Substitutions in a minibinder directed at SufU

The binder covered a mostly helical, largely acidic surface of SufU, an Fe-S cluster assembly sulfur transfer protein from Microbacteriaceae. All structures and effects described here were obtained by computation, and none was measured experimentally.

Target sequence: MSHELDDLYQQLILEHSRRPMGKGELDAPEGSITASHHEYNPSCGDELTLSIAANPETGELTDLKWEGQGCSISMASASILSQLFKEEGGFTLEEAETRIAAFREMIQSRGTIEPDEDLLGDAVALRGVSQFVMRVKCAMLGWVALEADLRHVRAALVRE

Starting binder (91 residues): PPSYEDLKNPEVAEELRRDPRAAYRYGRRVVREYARDDSPGALAELKRVISLFLRIRGRDDLADQVLAAGSTAAVLAAWLSFYLAIRRALQ

Modelled complex:
């Protein structure tokens, strides 16, 4: 039973790596707060840059895009994050932070955390990666980049 | 967890019919909850819930495929076909 679900999850990961969601250029309406952060894994050479556009009055995210290269895990994880963003119709800052925390908890758990699928969507397919220490960093690249971007947006809101 | 009784609620069915994001989230929960279940009757319940869900989404073809399925793997293949169509719509 869990084997069939594992096979489905593997197919989801492959789909995300082959047909990535959110890969491209940011669409930032005039006046948006924008942020961009580059992440690089020196152990394997994986890298990506993830960019966001946020409403300058509320900080709500209106677009999330990325570019990068690397293993199927890092690319699929960024695509999964982008798909979750689209599923939710964007994120408030708190919604994004909550999901990053949930993903980090799952991916660092060595498979012991029951993930909240309402928070994580297709990212639950990456739960098995948590058992391979070398792959955890690959999976986190896009999420760490987003976390850095959110700090920038929060700082920009305070100045306004 | 998602259930056959939930899908009989007209408000739930209408939301799933008109909102592909809600439908995708709902179907993902069904697959996760029932495909992990090793108890007797788990496959039958998965088929029951997924087939009604697929009919609500206008996929009688995939619902019929699910009802004819003899394994969890075959049910998940029908789900994957539905998932790929929804994913394309999100792009």
């Amino acid at each position: 039973m869990s084997h069939e679900l594992d096979d489905l999850y593997q197919q989801l990961i492959l789909e995300h790596s082959r047909r990535p969601m959110g890969k491209g250029e940011l669409d930032a309406p005039e006046g948006s707060i924008t942020a961009s952060h580059h992440e690089y894994n020196p152990s394997c050479g994986d890298e990506l840059t993830l960019s966001i556009a946020a409403n300058p009055e509320t900080g709500e995210l209106t677009d999330l895009k990325w570019e990068g290269q690397g293993c199927s895990i890092s690319m699929a994880s960024a695509s999964i994050l982008s798909q979750l963003f689209k599923e939710e119709g964007g994120f408030t800052l708190e919604e994004a932070e909550t999901r990053i925390a949930a993903f980090r908890e799952m991916i660092q758990s060595r498979g012991t955390i029951e993930p909240d699928e309402d928070l994580l969507g297709d990212a639950v397919a990456l739960r098995g990666v948590s058992q391979f220490v070398m792959r955890v960093k690959c999976a986190m690249l896009g999420w760490v980049a987003l976390e850095a971007d959110l700090r920038h947006v929060r700082a920009a809101l305070v100045r306004e | 967890p998602p259930s056959y009784e939930d899908l009989k609620n007209p408000e739930v069915a209408e939301e799933l019919r008109r909102d592909p994001r809600a439908a995708y989230r709902y179907g993902r929960r069904v697959v996760r909850e029932y495909a992990r279940d090793d108890s007797p009757g788990a496959l039958a319940e998965l088929k029951r819930v997924i087939s009604l869900f697929l009919r609500i989404r206008g996929r009688d073809d995939l619902a019929d495929q699910v009802l004819a399925a003899g394994s969890t793997a075959a049910v998940l293949a029908a789900w994957l076909s539905f998932y790929l169509a929804i994913r394309r719509a999100l792009q």

Binder helix 3 presented arginines to target E87, E114, E117, D118 and D122, while helix 6 ran past target L8 and L12 toward H16, M21 and Q83. Each trial was made on, and compared with, the best design so far, termed the template. Substituted residues always belong to the binder.

Trial 1. D37->E/L80->F altered a loop residue that grazed target M1 and a leucine resting on target L8 and Q11. Predicted binding was improved, and this design became the template. F80 additionally reached target L12, whereas E37 had no lasting contact. The larger ring probably covered the leucine patch better, although it was not tested alone.

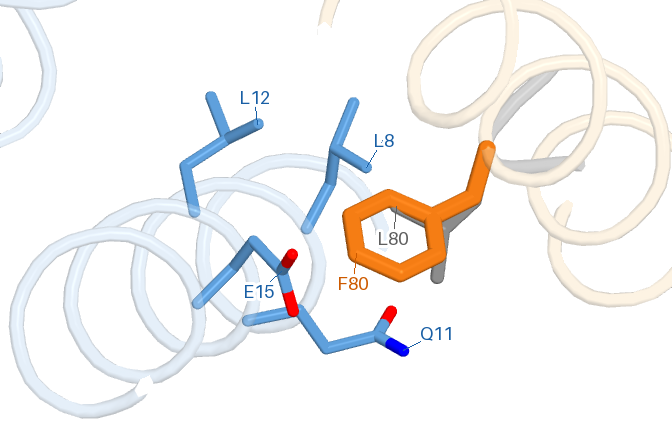
L80->F beside target L8, Q11, L12 and E15, with the old side chain gray, the new one orange and target residues blue. Each close-up shows one of several predicted models, with close polar atoms joined by dashes; the text goes by what most predictions agree on, which may be fewer bonds.

Trial 2. R36->T/D38->Y/L76->I/L90->H spanned the interface. R36 had bonded to target E114 and the S2 backbone, D38 lay near target E4, L76 touched target E4 and L8, and L90 lay against target M21, Q83 and E87. A large predicted loss followed. T36 gave up both bonds, and H90 exchanged the leucine's packing for a backbone hydrogen bond to target K86. These seemed the likelier causes, since I76 kept its partners and Y38 found none.

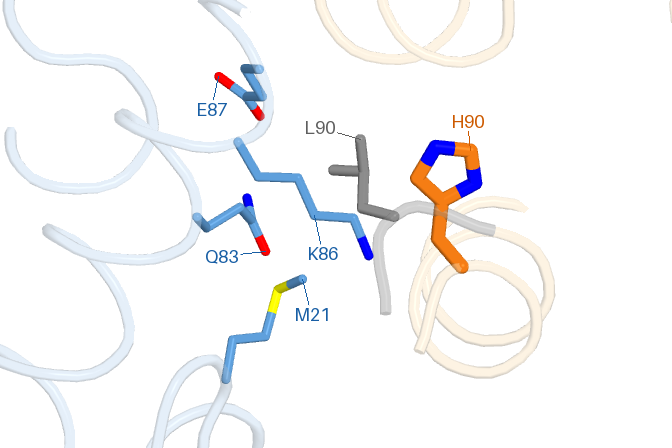
L90->H with target M21, Q83, K86 and E87.

Trial 3. R36->K/R87->M replaced the arginine paired with target E114 and another that formed a salt bridge to target E15 and hydrogen bonds to target H16, S79, Q83 and the R19 backbone. The modelled interaction became much weaker. K36 kept only its backbone bond to target S2, and M87 merely rested on target M21 and Q83. Methionine cannot reproduce a guanidinium group's polar network, which plausibly explained much of the loss.

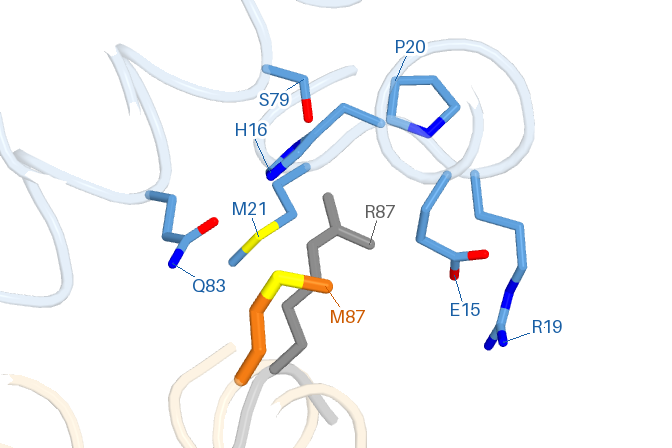
R87->M among target E15, H16, R19, M21, S79 and Q83.

Trial 4. L84->S/L90->E placed polar residues where leucines had touched target E15 and target M21, Q83 and E87, respectively. The pair was predicted to be damaging. S84 scarcely reached its partner, and E90 made only a backbone hydrogen bond to target K86. Reduced nonpolar contact at either site could have been responsible.

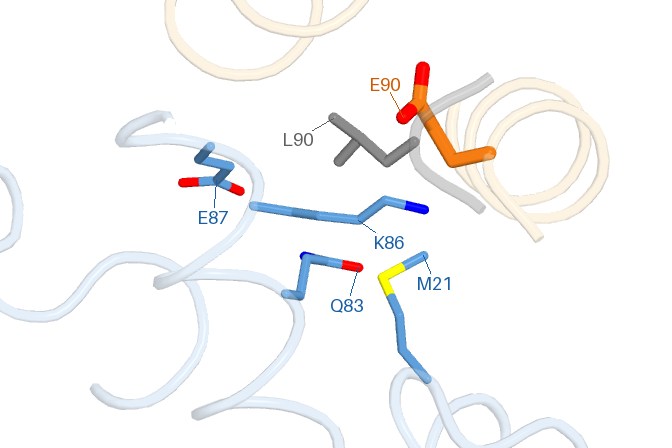
L90->E near target M21, Q83, K86 and E87.

Trial 5. A35->N/Y83->F changed an alanine whose backbone bonded to target S2 and a tyrosine that touched target L12 and hydrogen-bonded to target H16 and D122. Predicted binding was reduced. F83 lacked the hydroxyl's bonds, and although N35 contacted target S2 and L5, neighboring binder R36 lost its backbone bond to target S2. The cost may have come from added bulk at position 35, the missing polar group at 83, or both.

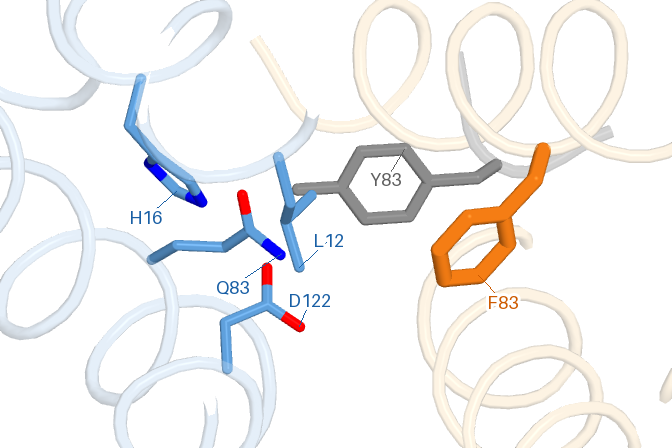
Y83->F with target L12, H16, Q83 and D122.

Trial 6. A35->K/A73->R put long cationic side chains in place of alanines that bonded to target S2 and skimmed target E4, respectively. The predicted loss was large. R73 lay against target E4, but K35 had no stable partner, and binder R28 and R32 lost salt bridges to target E117 and E114 while forming others. This rearrangement suggested that helix 3 had little room for a long residue at position 35.

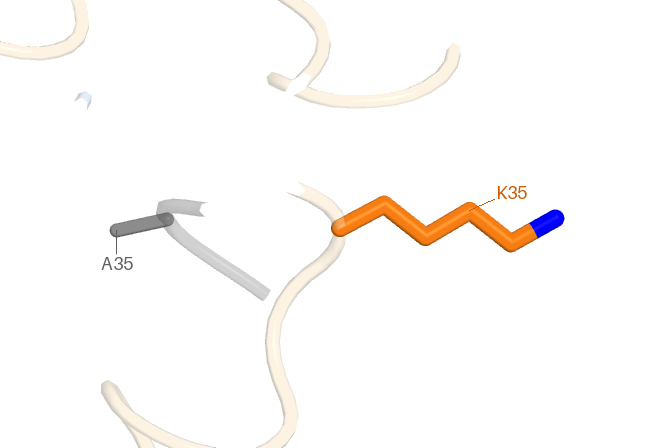
A35->K, with the old binder superimposed on the new pose and no target residue near enough to draw.

Trial 7. R36->T/Y83->N shortened the residue bonded to target S2 and E114 and the one contacting target L12, H16 and D122. The modelled interaction weakened. T36 only brushed target S2 and L5, and N83 hardly reached target L12. Both were presumably too short to replace the former contacts, but their shares could not be separated.

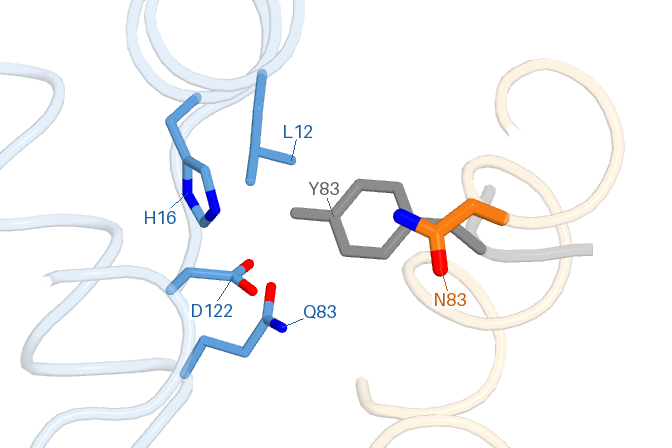
Y83->N beside target L12, H16, Q83 and D122.

Trial 8. In R21->K/L90->M, the arginine had contacted target E87 and the K86 backbone, and the leucine target M21, Q83 and E87. Predicted binding was essentially unchanged, and the template was retained. Both new residues kept those partners, apparently because they preserved a positive charge and a flexible nonpolar surface, respectively.

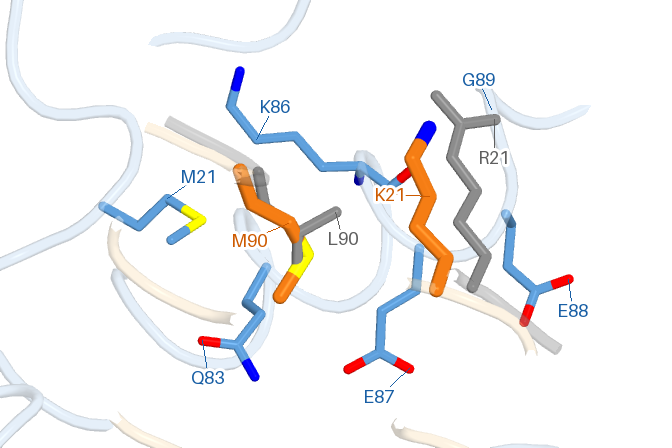
R21->K/L90->M with target M21, Q83, K86 and E87.

Trial 9. R25->K/R32->Y/R36->K/Y83->H involved both contact helices. R25 had engaged target E87 and E88, R32 target E114 and E117, R36 target S2 and E114, and Y83 target L12, H16 and D122. The result was a predicted gain, and all four substitutions were carried forward. Y32 hydrogen-bonded to target E114 and the P115 backbone and lay against target E117 and V124, while the lysines maintained the salt bridges to target E88 and E114. H83 made little contact, but binder Y24 and R28 gained contacts with target D122. These and the new ring at position 32 may have outweighed the loss of Y83, whose hydrogen bonds were dispensable here.

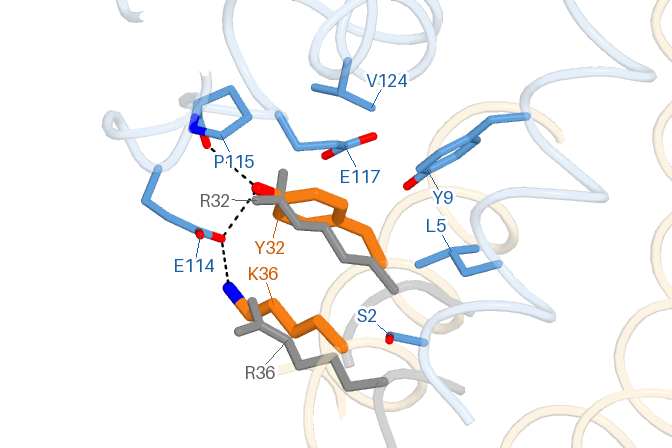
R32->Y/R36->K among target S2, E114, P115, E117 and V124.

Trial 10. R28->T/Y32->F/T72->R/R88->F removed the arginine bridging target E87, E117 and D122 and the hydroxyl bonded to target E114 and P115. T72 had touched target E4, and R88 target E15 and R19. This combination reduced predicted binding. T28 still reached target G121 and D122, F32 shifted toward target Y9 and L12, and F88 lost contact. New bonds from R72 to target S2 and E4 apparently could not offset the polar contacts surrendered.

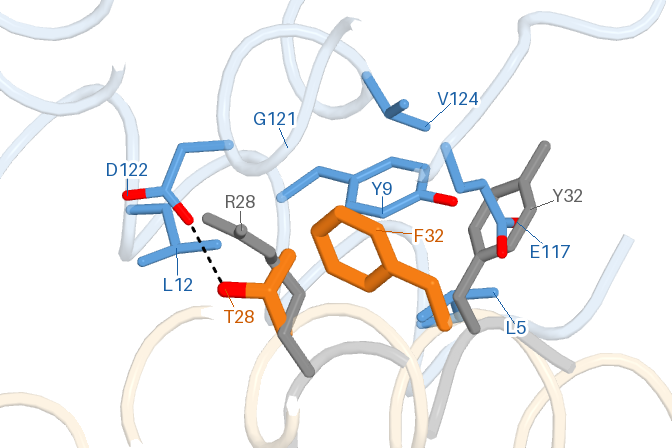
R28->T/Y32->F with target Y9, L12, E117, G121, D122 and V124.

Trial 11. R29->E/F80->L reversed a charge lying against target E117 and removed the ring covering target L8, Q11 and L12. The modelled interaction got weaker. E29 set a carboxylate beside target E117, and L80 fell short of target L12. Charge repulsion and poorer packing were both plausible contributors.

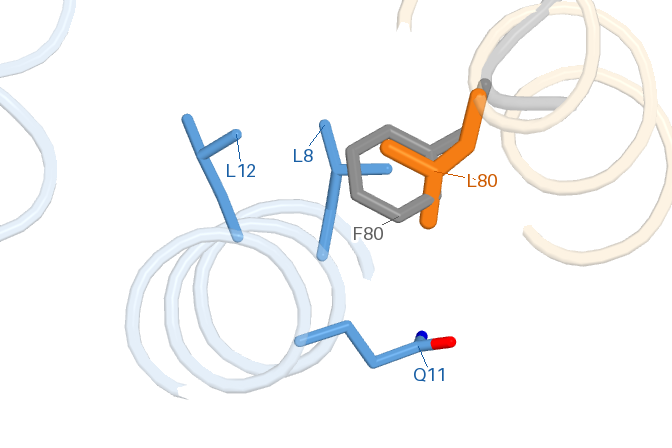
F80->L beside target L8, Q11 and L12.

Trial 12. V31->S/Y32->M/A35->V/A73->L replaced the tyrosine engaging target E114, P115, E117 and V124, along with A35, which sat on target L5. V31 and A73 had only grazed target L5 and E4, respectively. The set was predicted to be severely damaging. M32 touched target Y9 and E117 without hydrogen bonding, V35 left target L5, and S31 and L73 had no persistent contacts. The lost tyrosine bonds and crowding by the branched valine were the likeliest causes.

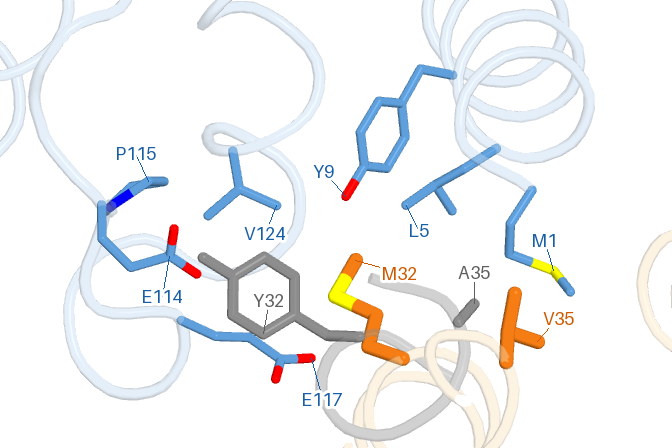
Y32->M/A35->V with target M1, L5, Y9, E114, P115 and E117.

Trial 13. In R28->T/K36->R/T72->I/R88->I, the original R28 had paired with target E87, E117 and D122, and K36 with target E114. T72 had touched target E4, and R88 target E15 and R19. Predicted binding fell sharply. The binder could not be placed reliably, so no contacts were available to explain the result, although R28->T was shared with the loss in trial 10.

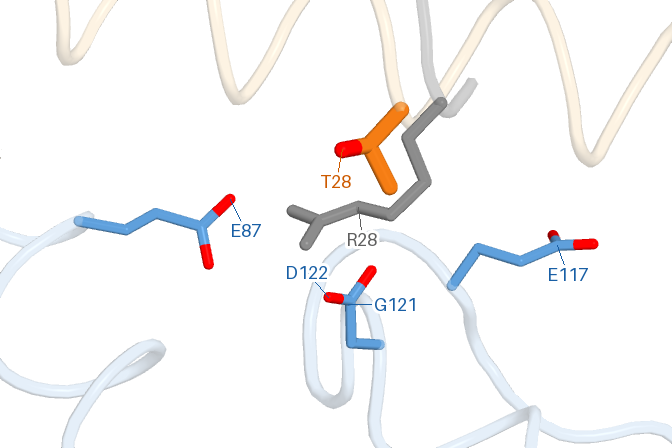
R28->T with target E87, E117, G121 and D122.

Trial 14. Y24->H/A35->G/L76->F/R88->G changed a tyrosine lying on target Q83, E87 and D122. A35 had touched target L5, L76 target E4, and R88 target E15 and R19. The substitutions were predicted to be tolerated, without a gain, and were not carried forward. H24 hydrogen-bonded to target E87 instead of D122, the G35 backbone bonded to target S2, and F76 spread over target E4, L5 and L8, while G88 lost contact. Gains and losses may have cancelled.

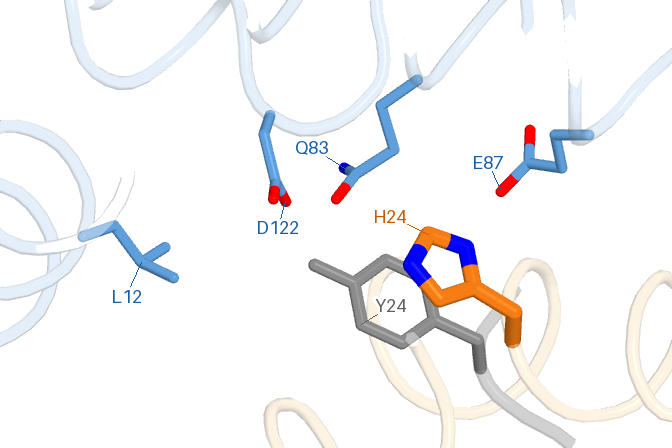
Y24->H near target L12, Q83, E87 and D122.

Trial 15. Y24->N/K25->R replaced the same tyrosine and a lysine that touched target E87 and paired with target E88. A predicted loss resulted. N24 bonded only to target E87, R25 skimmed target E88 and D118, and binder R28 lost its hold on target E117. Because earlier templates had carried R25, removal of the ring at position 24 seemed the more probable cause.

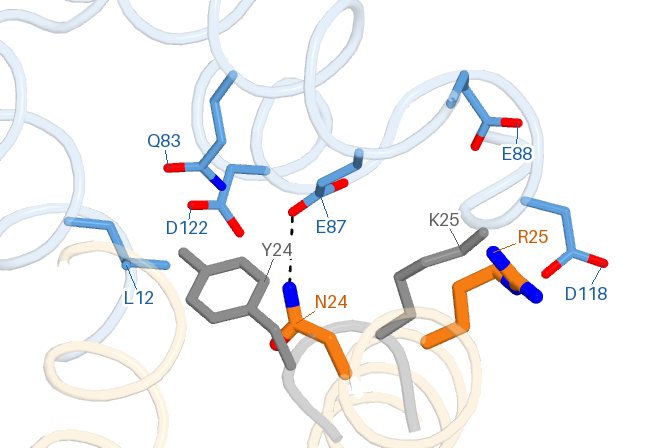
Y24->N/K25->R with target Q83, E87, E88, D118 and D122.

Trial 16. Y24->K/K25->Y/R28->K/R87->F altered the helix 3 cluster facing target Q83, E87, E88, E117 and D122, plus the arginine bonded to target H16, S79 and R19. Predicted binding was greatly reduced. No dependable bound arrangement emerged, so disruption of the polar contacts on both helices remained a conjecture.

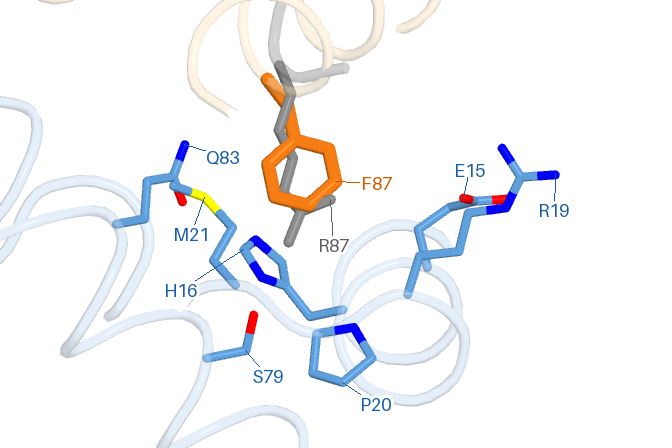
R87->F among target E15, H16, R19, S79 and Q83.

Trial 17. R29->K/D38->S exchanged an arginine resting on target E117 and a loop aspartate with no regular partner. The modelled interaction became stronger, and this design became the template. K29 kept the contact and added a salt bridge to target D118, while S38 lightly touched target S2 and E4. The new ion pair, the removal of negative charge near target E4, or both may have helped.

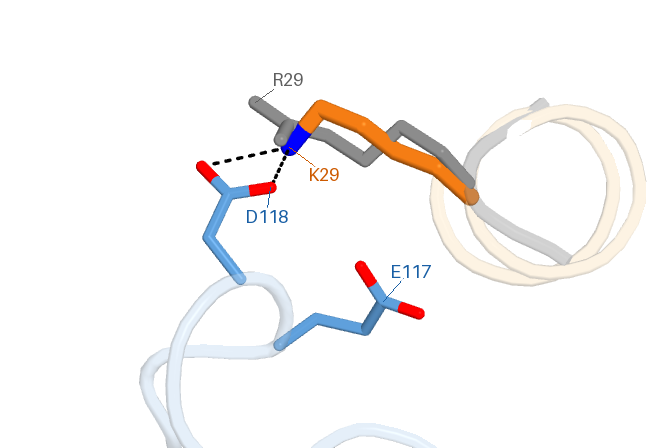
R29->K beside target E117 and D118.

Trial 18. L76->K/F80->L changed the leucine against target E4 and the phenylalanine over target L8, Q11 and L12. The predicted loss was large. K76 bonded to the backbone of target E4 without forming a salt bridge, L80 missed target L12, and binder A35 and K36 lost their backbone bonds to target S2. A charge beside the leucine patch probably compounded the loss of the ring.

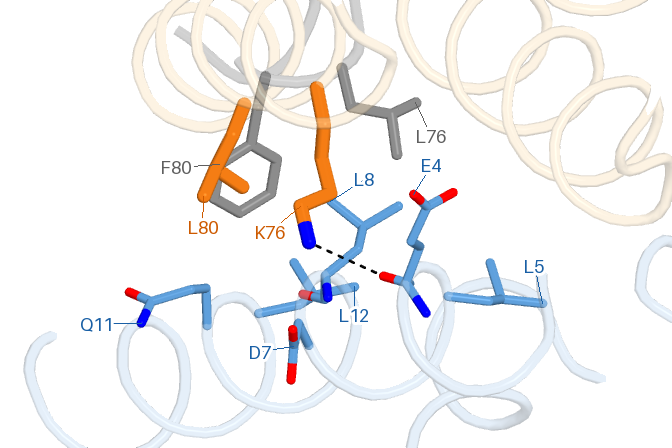
L76->K/F80->L with target E4, L5, L8, Q11 and L12.

The best design was that of trial 17, with predicted binding greatly improved over the start. It carried R25->K/R29->K/R32->Y/R36->K/D37->E/D38->S/L80->F/Y83->H, and its interface was modelled with confidence.

Final binder: PPSYEDLKNPEVAEELRRDPRAAYKYGRKVVYEYAKESSPGALAELKRVISLFLRIRGRDDLADQVLAAGSTAAVLAAWFSFHLAIRRALQ

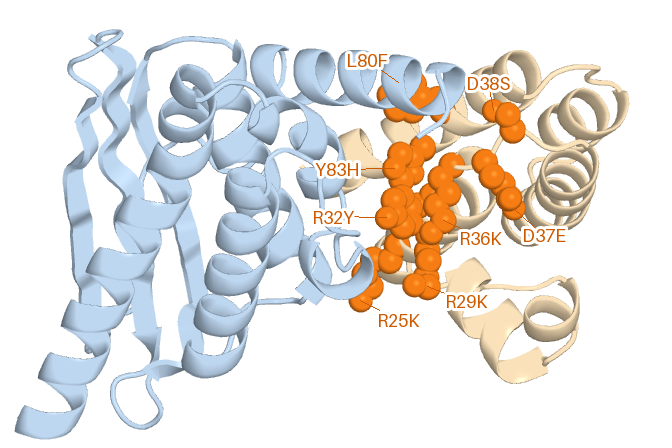
The whole final complex, with the target pale blue, the binder pale orange and side chains that differ from the start as orange spheres.

No substitution was tested alone, so positional preferences remained inferences. On binder helix 3, the predictions favored positive side chains facing the target's acids: arginine at 28 for target E87, E117 and D122, and lysines at 25, 29 and 36 for target E88, D118 and E114. They also favored a ring at 24, a tyrosine at 32 that could both pack and hydrogen-bond, and a very small residue at 35. On helix 6, they favored phenylalanine at 80 over target L8 and L12, arginine at 87 for the polar site around target H16 and S79, and nonpolar residues at 76, 84 and 90. Changes to avoid, by the same predictions, were removing binder R28 or R87, enlarging position 35, shortening position 36, placing an acid at 29 or 90, and introducing lysine at 76 beside the target's leucines.